Designing a nanobody against a ferredoxin subunit

The target is the ferredoxin subunit of a non-heme iron oxygenase from a Gemmatimonadales bacterium, or possibly one domain of it. The site spans loops, strands and a short helical stretch, and mixes acidic side chains with hydrophobic ones.

Target sequence: MSGDTVTGENWVRVAALSQCVESGCIHAVSPGGQDIVVIRWEDEIYALEDNCSHQDFPLSDGIVENGQIECVFHGAKFDVRSGKATQLPAIKPVRTYPVRIEGDEIFIQLD

Starting nanobody (VHH): QVQLVESGGGLVQAGASLRLSCAASGSISSDLILGMGWYRQAPGKQRELVAAITSKSGYTNYADSVKGRFTISRDRAKNMVYLQMNSLKPEDTAVYYCNFKYYLSGENQESWGQGTQVTVSS

The two are predicted to dock like this:
């Protein structure tokens, strides 16, 4: 059992809380190689798939505003809580991950 | 609004290379620039994406027709974007426009250059 994984529940450590600025986001990579965008909005932490479902650009290069993350090139927006597309041209949602915070460590659940 | 100046276009023979440059004029912080790209428009056709690069991570995307021949790059400190165009073909003939996307006054905004002509003769 590694220090980054919660036993038997497929929780993995992806980032430190101290890395996350309010209304900002960071790119993280899970142990399995999944690209994750970790977002802080109104002092809450959210984790989404780091890929704009409209096109293959990283969401982590975008802007977090008004509870949404916006893709750089196409203006597609996604709700940070649900991953649902909220502004065209985005139609398909992005995957979300459950988040658990233990001290300064952020864990997500892959399964 | 951010103004863009392209350079580097011209008339060349098939198989030659050109390097396009685009600079943002005026005082915009490089931290506000989100992404940059090159588009082209041939007579009678719609403007199409050639290459794009994100400012933060430098992630790139290319049109299939230019993959392996064209390379986009950026200089964040100088607010510049470049397009290295190798192995040019007559079908690359078009006006090339640079595009910057930036966050200003609480909004995503974009600017386009006036365009630079690239003509490739057989």
């Amino acid at each position: 059992m590694s220090g980054d994984t919660v036993t038997g529940e497929n929780w993995v450590r992806v980032a430190a809380l101290s890395q996350c600025v309010e209304s900002g986001c960071i790119h993280a990579v899970s142990p399995g190689g999944q690209d994750i965008v970790v977002i802080r909005w109104e002092d809450e932490i959210y984790a989404l798939e780091d890929n704009c479902s409209h096109q293959d650009f990283p969401l982590s290069d975008g802007i977090v505003e008004n509870g949404q993350i916006e893709c750089v090139f196409h203006g597609a927006k996604f709700d940070v809580r649900s991953g649902k597309a909220t502004q065209l041209p985005a139609i398909k949602p992005v995957r979300t991950y459950p988040v658990r915070i233990e001290g300064d460590e952020i864990f997500i659940q892959l399964d | 609004q951010v103004q863009l100046v392209e350079s580097g276009g011209g008339l060349v023979q098939a198989g030659a290379s050109l390097r396009l440059s685009c600079a943002a004029s005026g005082s915009i912080s490089s931290d506000l620039i989100l992404g940059m790209g090159w588009y082209r428009q041939a007579p009678g056709k719609q403007r199409e994406l050639v290459a794009a690069i994100t400012s933060k991570s430098g992630y790139t995307n290319y049109a299939d027709s230019v993959k392996g021949r064209f390379t986009i790059s950026r200089d964040r400190a100088k607010n510049m974007v470049y397009l290295q165009m190798n192995s040019l073909k007559p079908e690359d003939t078009a006006v090339y426009y640079c595009n910057f996307k930036y966050y200003l006054s609480g909004e995503n905004q974009e600017s386009w250059g006036q365009g630079t002509q690239v003509t490739v003769s057989s």

Every structure and every change in binding described here is a computed prediction, with no measurement behind it. Residues are numbered sequentially along each chain, not by an antibody scheme.

In the starting complex, the binder's CDR2 loop meets target C25, D56, F57, P58, S60, D61 and F73. CDR1 rests L34 against target I63 and V72, while CDR3 reaches target I63, E65, E70 and F73. Each variant is made from the best design so far, called the current lead, and compared with it.

1. Binder I53, in CDR2, only grazes target F73. Is predicted binding stronger or weaker with I53L? Neither; it is about equal, and the starting design remains the current lead. Leucine makes the same marginal contact, while binder K101 gains contact with target V72 and binder Y103 loses target I63. Exchanging similar side chains at so peripheral a position probably changes little.

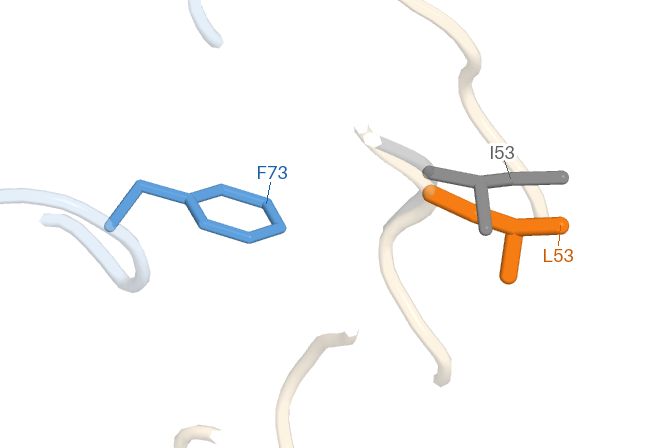
I53L near target F73, with the old side chain in gray, the new one in orange and the target in blue. Dashes in these pictures mark polar contacts in a single prediction; the description keeps to bonds found in a majority of the models.

2. Binder Y103, in CDR3, lies against target I63 and hydrogen-bonds to target E65. Does the Y103K variant retain less predicted affinity than the current lead? No, it retains about the same, and the edit is not kept. Lysine finds no stable partner, but binder K101 now touches target V72 and binder N108 touches target I63. The tyrosine's contacts appear dispensable, perhaps because its neighbors compensate.

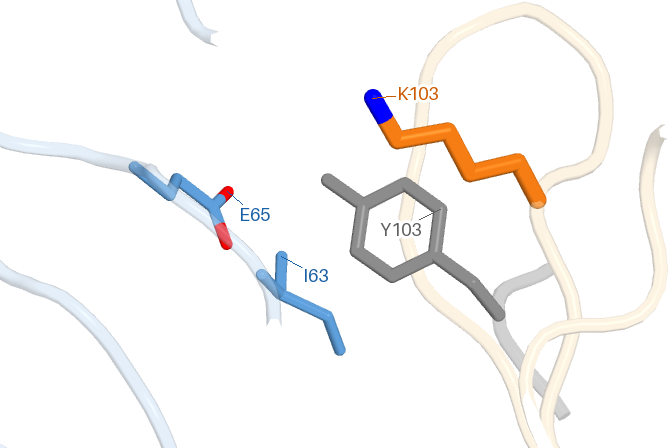
Y103K with target I63 and E65.

3. Binder N108, in CDR3, hydrogen-bonds to target E70. If N108M is made, does predicted binding suffer? No, it improves, and this variant becomes the current lead. Methionine gives up the hydrogen bond and rests against E70 instead. Its longer side chain may fit this surface better than the short asparagine does.

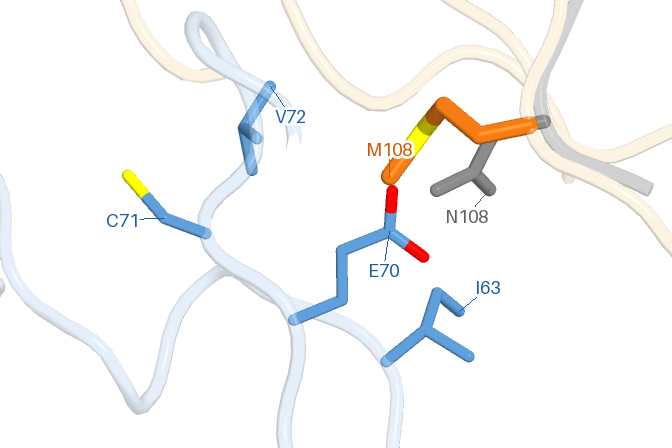
N108M with target I63, E70, C71 and V72.

4. Binder S57, in CDR2, hydrogen-bonds to target D61 through both backbone and side chain, while binder Y103 contacts target I63 and E65. Do S57E and Y103K together make the modelled association less stable? Yes, far less stable, and neither edit is kept. No reliable arrangement of the complex emerges, so there are no new contacts to read. Y103K alone is tolerated in the starting design, which casts suspicion on S57E: it would replace a hydroxyl with a negative charge beside acidic D61. That edit is not tested alone, however.

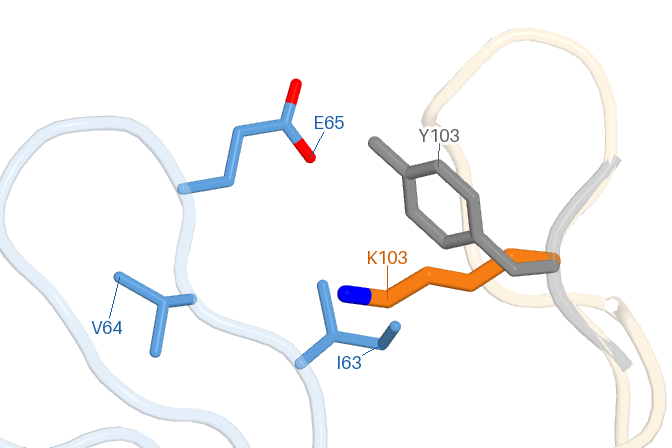
Y103K with target I63, V64 and E65, with the variant overlaid on the earlier design's pose.

5. Binder T54, in CDR2, nestles among target F57, D61 and F73 and hydrogen-bonds to D61. Which word fits the T54R variant's predicted binding, stronger or weaker? Weaker, by a wide margin, so the current lead stands. The binder can no longer be placed on the target with confidence. Although arginine could in principle pair with an aspartate, it is probably too large for the space threonine occupies.

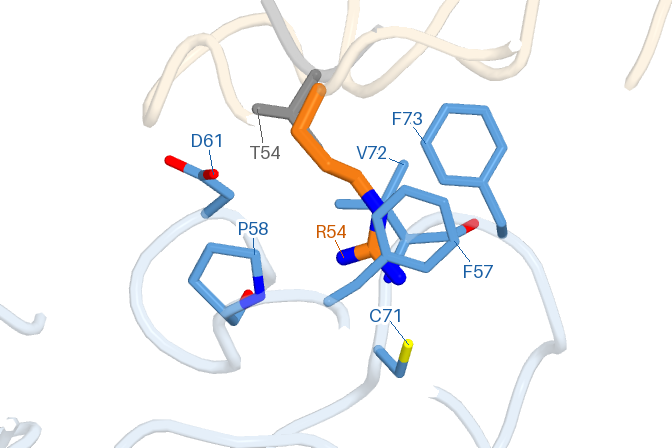
T54R overlaid on the earlier design's pose, among target F57, P58, D61, V72 and F73.

6. Binder S57 holds target D61 through its hydroxyl and its backbone. Does the S57Y variant retain less computed affinity than the current lead? Yes, it retains less, and serine stays. Tyrosine keeps the backbone bond, lies against target H27, S60 and D61, and hydrogen-bonds to the H27 backbone. Binder K56 gains a backbone bond to D61 but loses its packing there and its bond to the S60 backbone. The new contacts apparently cannot make up for the rearranged K56 and the loss of a small hydroxyl aimed at D61.

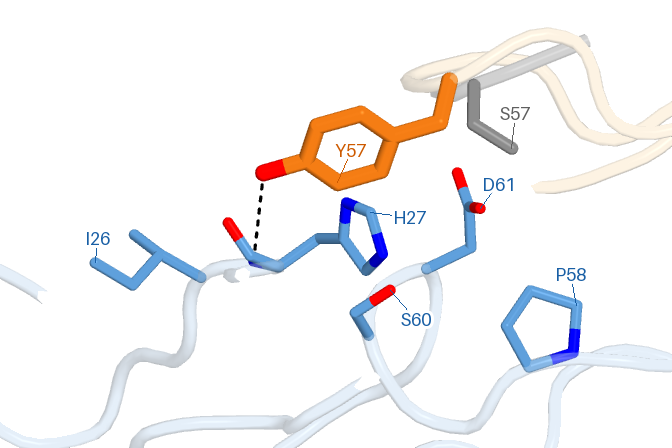
S57Y with target I26, H27, P58, S60 and D61.

7. Binder A52, in CDR2, touches target F57 and F73. Would A52V be expected to hurt binding? No, predicted binding holds steady, and alanine is retained. Valine meets the same two rings, while binder T54 loses contact with F57. The extra bulk seems to redistribute the packing without improving it.

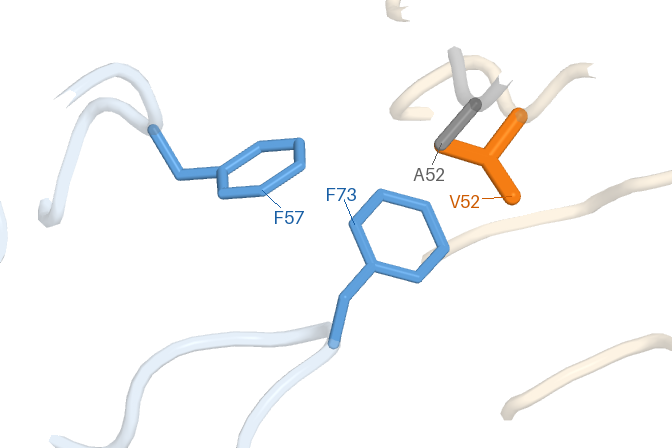
A52V with target F57 and F73.

8. Binder L32, in CDR1, has no consistent contact with the target, and binder K101, in CDR3, lies against target V72 and F73. Do L32I and K101H together make the modelled association less stable? No, it becomes more stable, and both edits enter the current lead. Isoleucine likewise has no lasting partner. Histidine gives up V72 but stays against F73 and adds a hydrogen bond to its backbone. That bond is a plausible source of the gain, though this variant cannot separate the two edits.

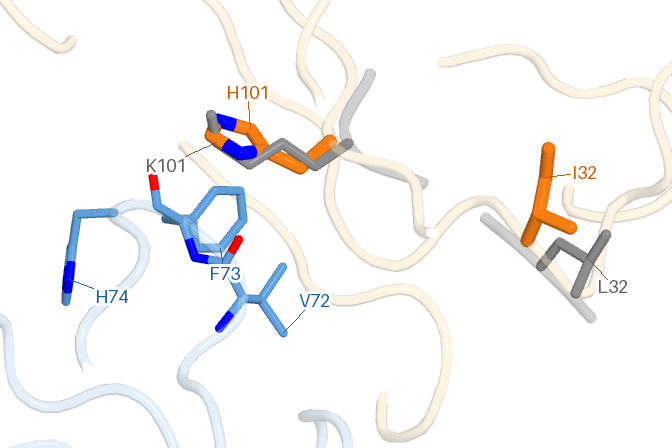
K101H and L32I with target V72, F73 and H74.

9. Binder A52 touches target F57 and F73, and binder H101 both touches F73 and bonds to its backbone. With A52V and H101W together, is predicted binding stronger or weaker? Weaker, and both edits are dropped. Valine keeps alanine's partners, while tryptophan contacts F73 without the hydrogen bond. Since A52V alone makes little difference in an earlier lead, the loss of histidine's bond is the likelier cause.

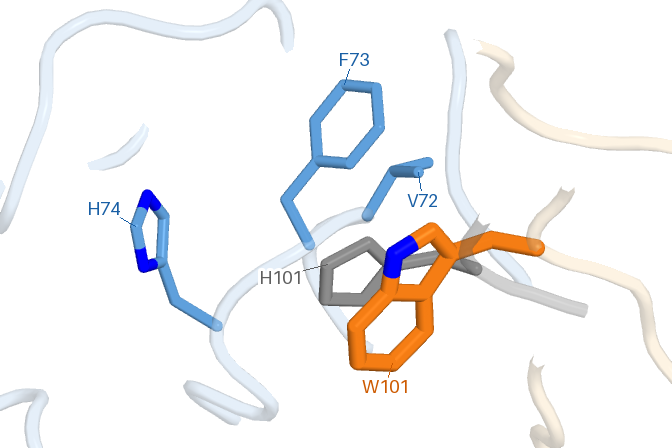
H101W with target V72, F73 and H74.

10. Binder Y103 still rests on target I63 and hydrogen-bonds to target E65. Is the Y103L variant predicted to hold less affinity than the current lead? No, it holds about the same, and tyrosine stays. Leucine keeps the I63 contact but cannot bond to E65, and binder M108 now reaches I63 too. As with Y103K, the result suggests that the E65 bond contributes little.

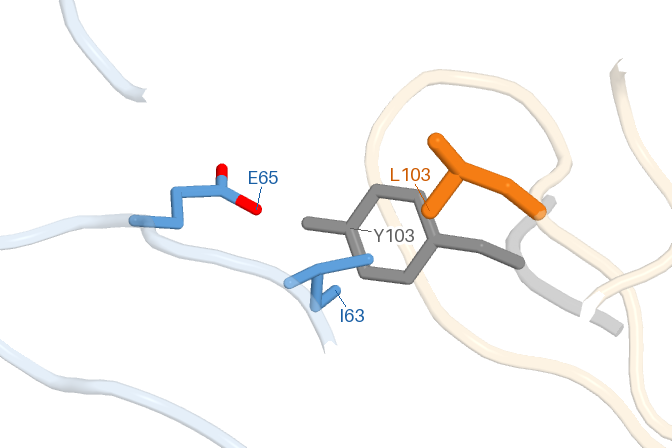
Y103L with target I63 and E65.

11. In the current lead, binder T54 touches target D61 and F73 and hydrogen-bonds to D61. If T54V is made, does predicted binding suffer? Yes, severely, and the edit is discarded. The prediction gives no dependable placement for the binder. Valine is nearly threonine's shape, with a methyl in place of the hydroxyl, so size is an unlikely explanation. Together with T54R, this points to a need for a compact hydrogen-bond donor facing D61.

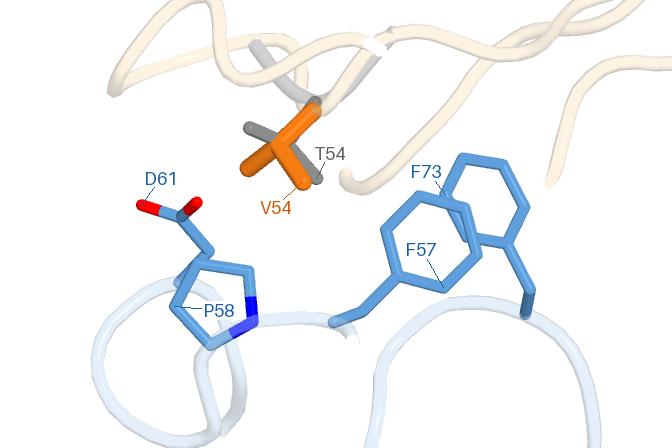
T54V overlaid on the earlier design's pose, with target F57, P58, D61 and F73.

12. Binder I53 still makes only glancing contact with target F73. Does I53L, now made alongside I32, H101 and M108, destabilize the modelled association? No, stability is about the same, and the current lead is unchanged. Leucine again just brushes F73, and binder M108 picks up target I63. The position seems indifferent to this exchange in both backgrounds.

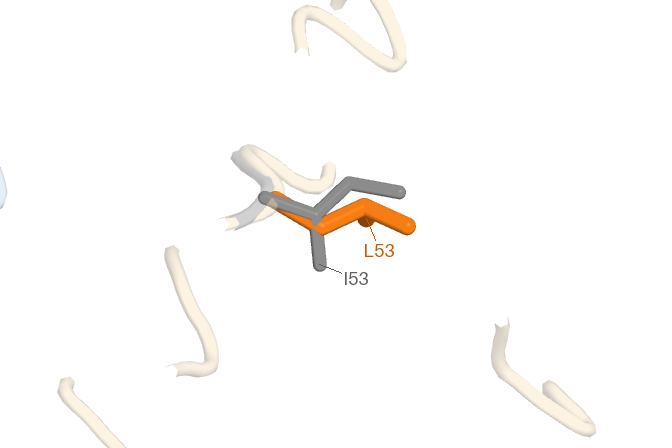
I53L, with no target residue near enough to be drawn.

13. Binder M108 lies against target E70 and V72. Does M108Q make predicted binding stronger or weaker? Stronger, and this variant becomes the current lead. Glutamine hydrogen-bonds to target E70 and to the backbone of target C71 and F73, while fitting against V72 and F73. It seems to combine the merits of its predecessors, carrying an amide like asparagine's with a reach closer to methionine's.

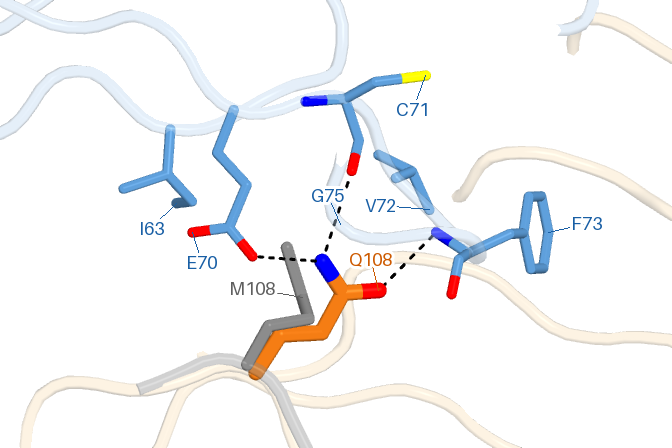
M108Q with target I63, E70, C71, V72, F73 and G75.

14. Binder Y59, in CDR2, leans on target F57 and P58 and hydrogen-bonds to the backbone of target D56. Does the Y59E variant retain less predicted affinity than the current lead? Yes, much less, so tyrosine stays. Glutamate keeps only the P58 contact, and binder Q108 loses its packing against target V72. Losing the ring and its hydroxyl probably accounts for much of the drop, and a negative charge near target D56 and D61 may add to it.

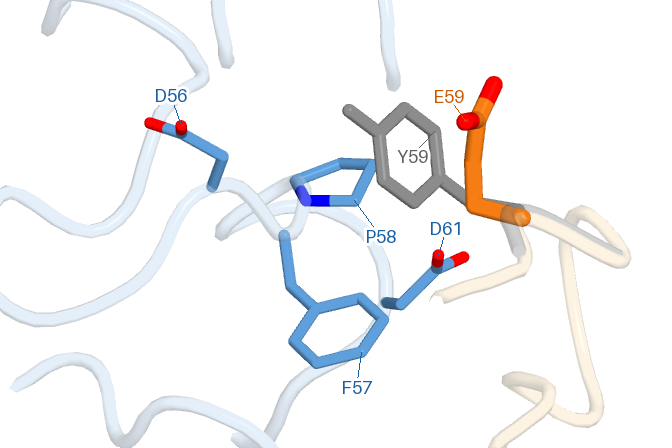
Y59E with target D56, F57, P58 and D61.

15. Binder H101 sits against target F73 and bonds to its backbone. Would modelled binding suffer with H101G? Yes, greatly, and the edit is not carried forward. Glycine makes no lasting contact with the target, and binder Q108 again loses its packing on target V72. Removing the side chain likely leaves a gap beside F73 and may also loosen CDR3.

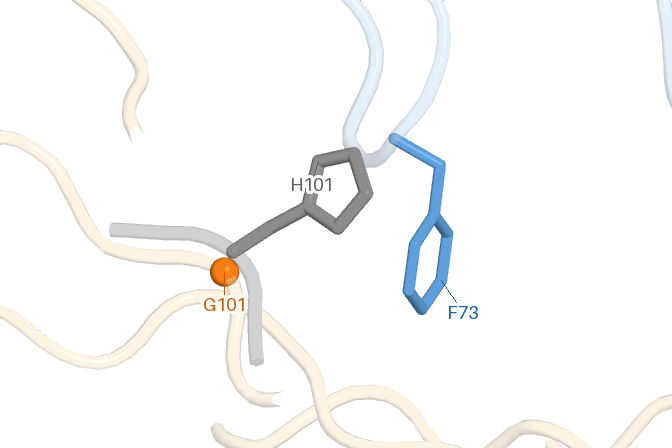
H101G with target F73.

16. The current lead keeps binder H101, with its packing and hydrogen bond at target F73. Does H101Q make the computed association less stable? Yes, it becomes less stable, and histidine is retained. Glutamine touches F73 but misses the backbone bond. Binder L34 and Q108 both lose their packing against target V72, and Q108 trades its hydrogen bond to target E70 for simple contact while gaining a bond to the V72 backbone. Histidine's compact, rigid ring may both aim its own bond and help position its neighbors.

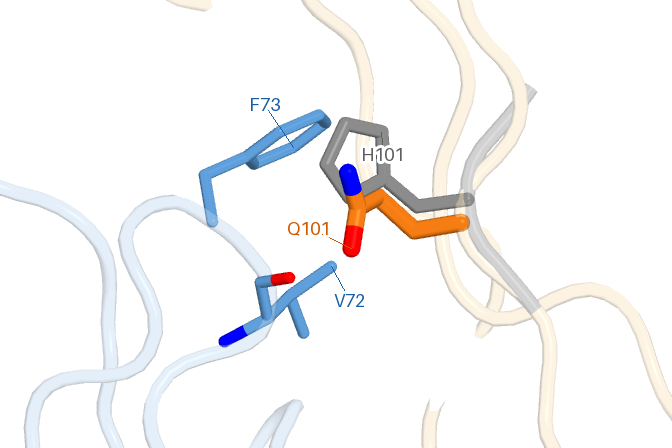
H101Q with target V72 and F73.

The best design overall is variant 13, which differs from the start by L32I, K101H and N108Q. It is predicted to bind far better than the starting nanobody, and its interface is modelled with confidence.

Final sequence: QVQLVESGGGLVQAGASLRLSCAASGSISSDIILGMGWYRQAPGKQRELVAAITSKSGYTNYADSVKGRFTISRDRAKNMVYLQMNSLKPEDTAVYYCNFHYYLSGEQQESWGQGTQVTVSS

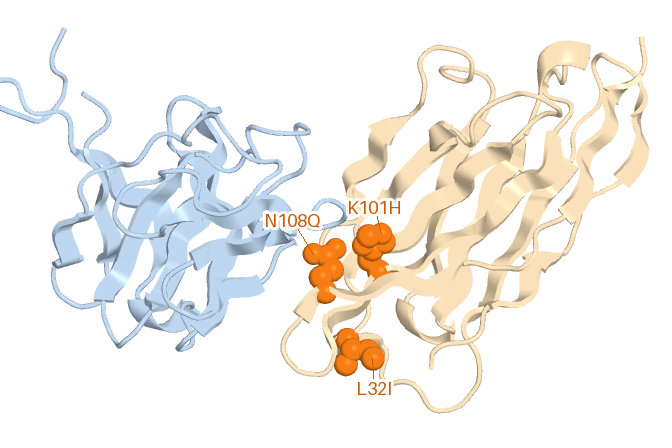
The whole final complex, with the target in pale blue, the binder in pale orange and the side chains changed by L32I, K101H and N108Q as orange spheres.

The predictions favor a binder that grips two parts of this target. Around target D61 and F57, they favor small hydroxyl side chains at binder positions 54 and 57, both bonding to D61, and a tyrosine at binder position 59 that covers target F57 and P58 and reaches the target D56 backbone. Along target E70 to F73, they favor side chains that pack and also bond to the backbone: histidine at binder position 101 and glutamine at 108. Binder L34, K56 and N61 also line the interface, but no variant edits them, and the separate effect of L32I is unknown.

Binder positions 52, 53 and 103 tolerate the single edits tried, without predicted gain. The predictions argue against replacing the hydroxyl at binder position 54, even with a group of similar size, and against bulky residues at 54, 57 and probably 101. They also disfavor glycine or glutamine at 101, and an acidic residue at 59 and probably 57, where the binder faces the target's own negative charges.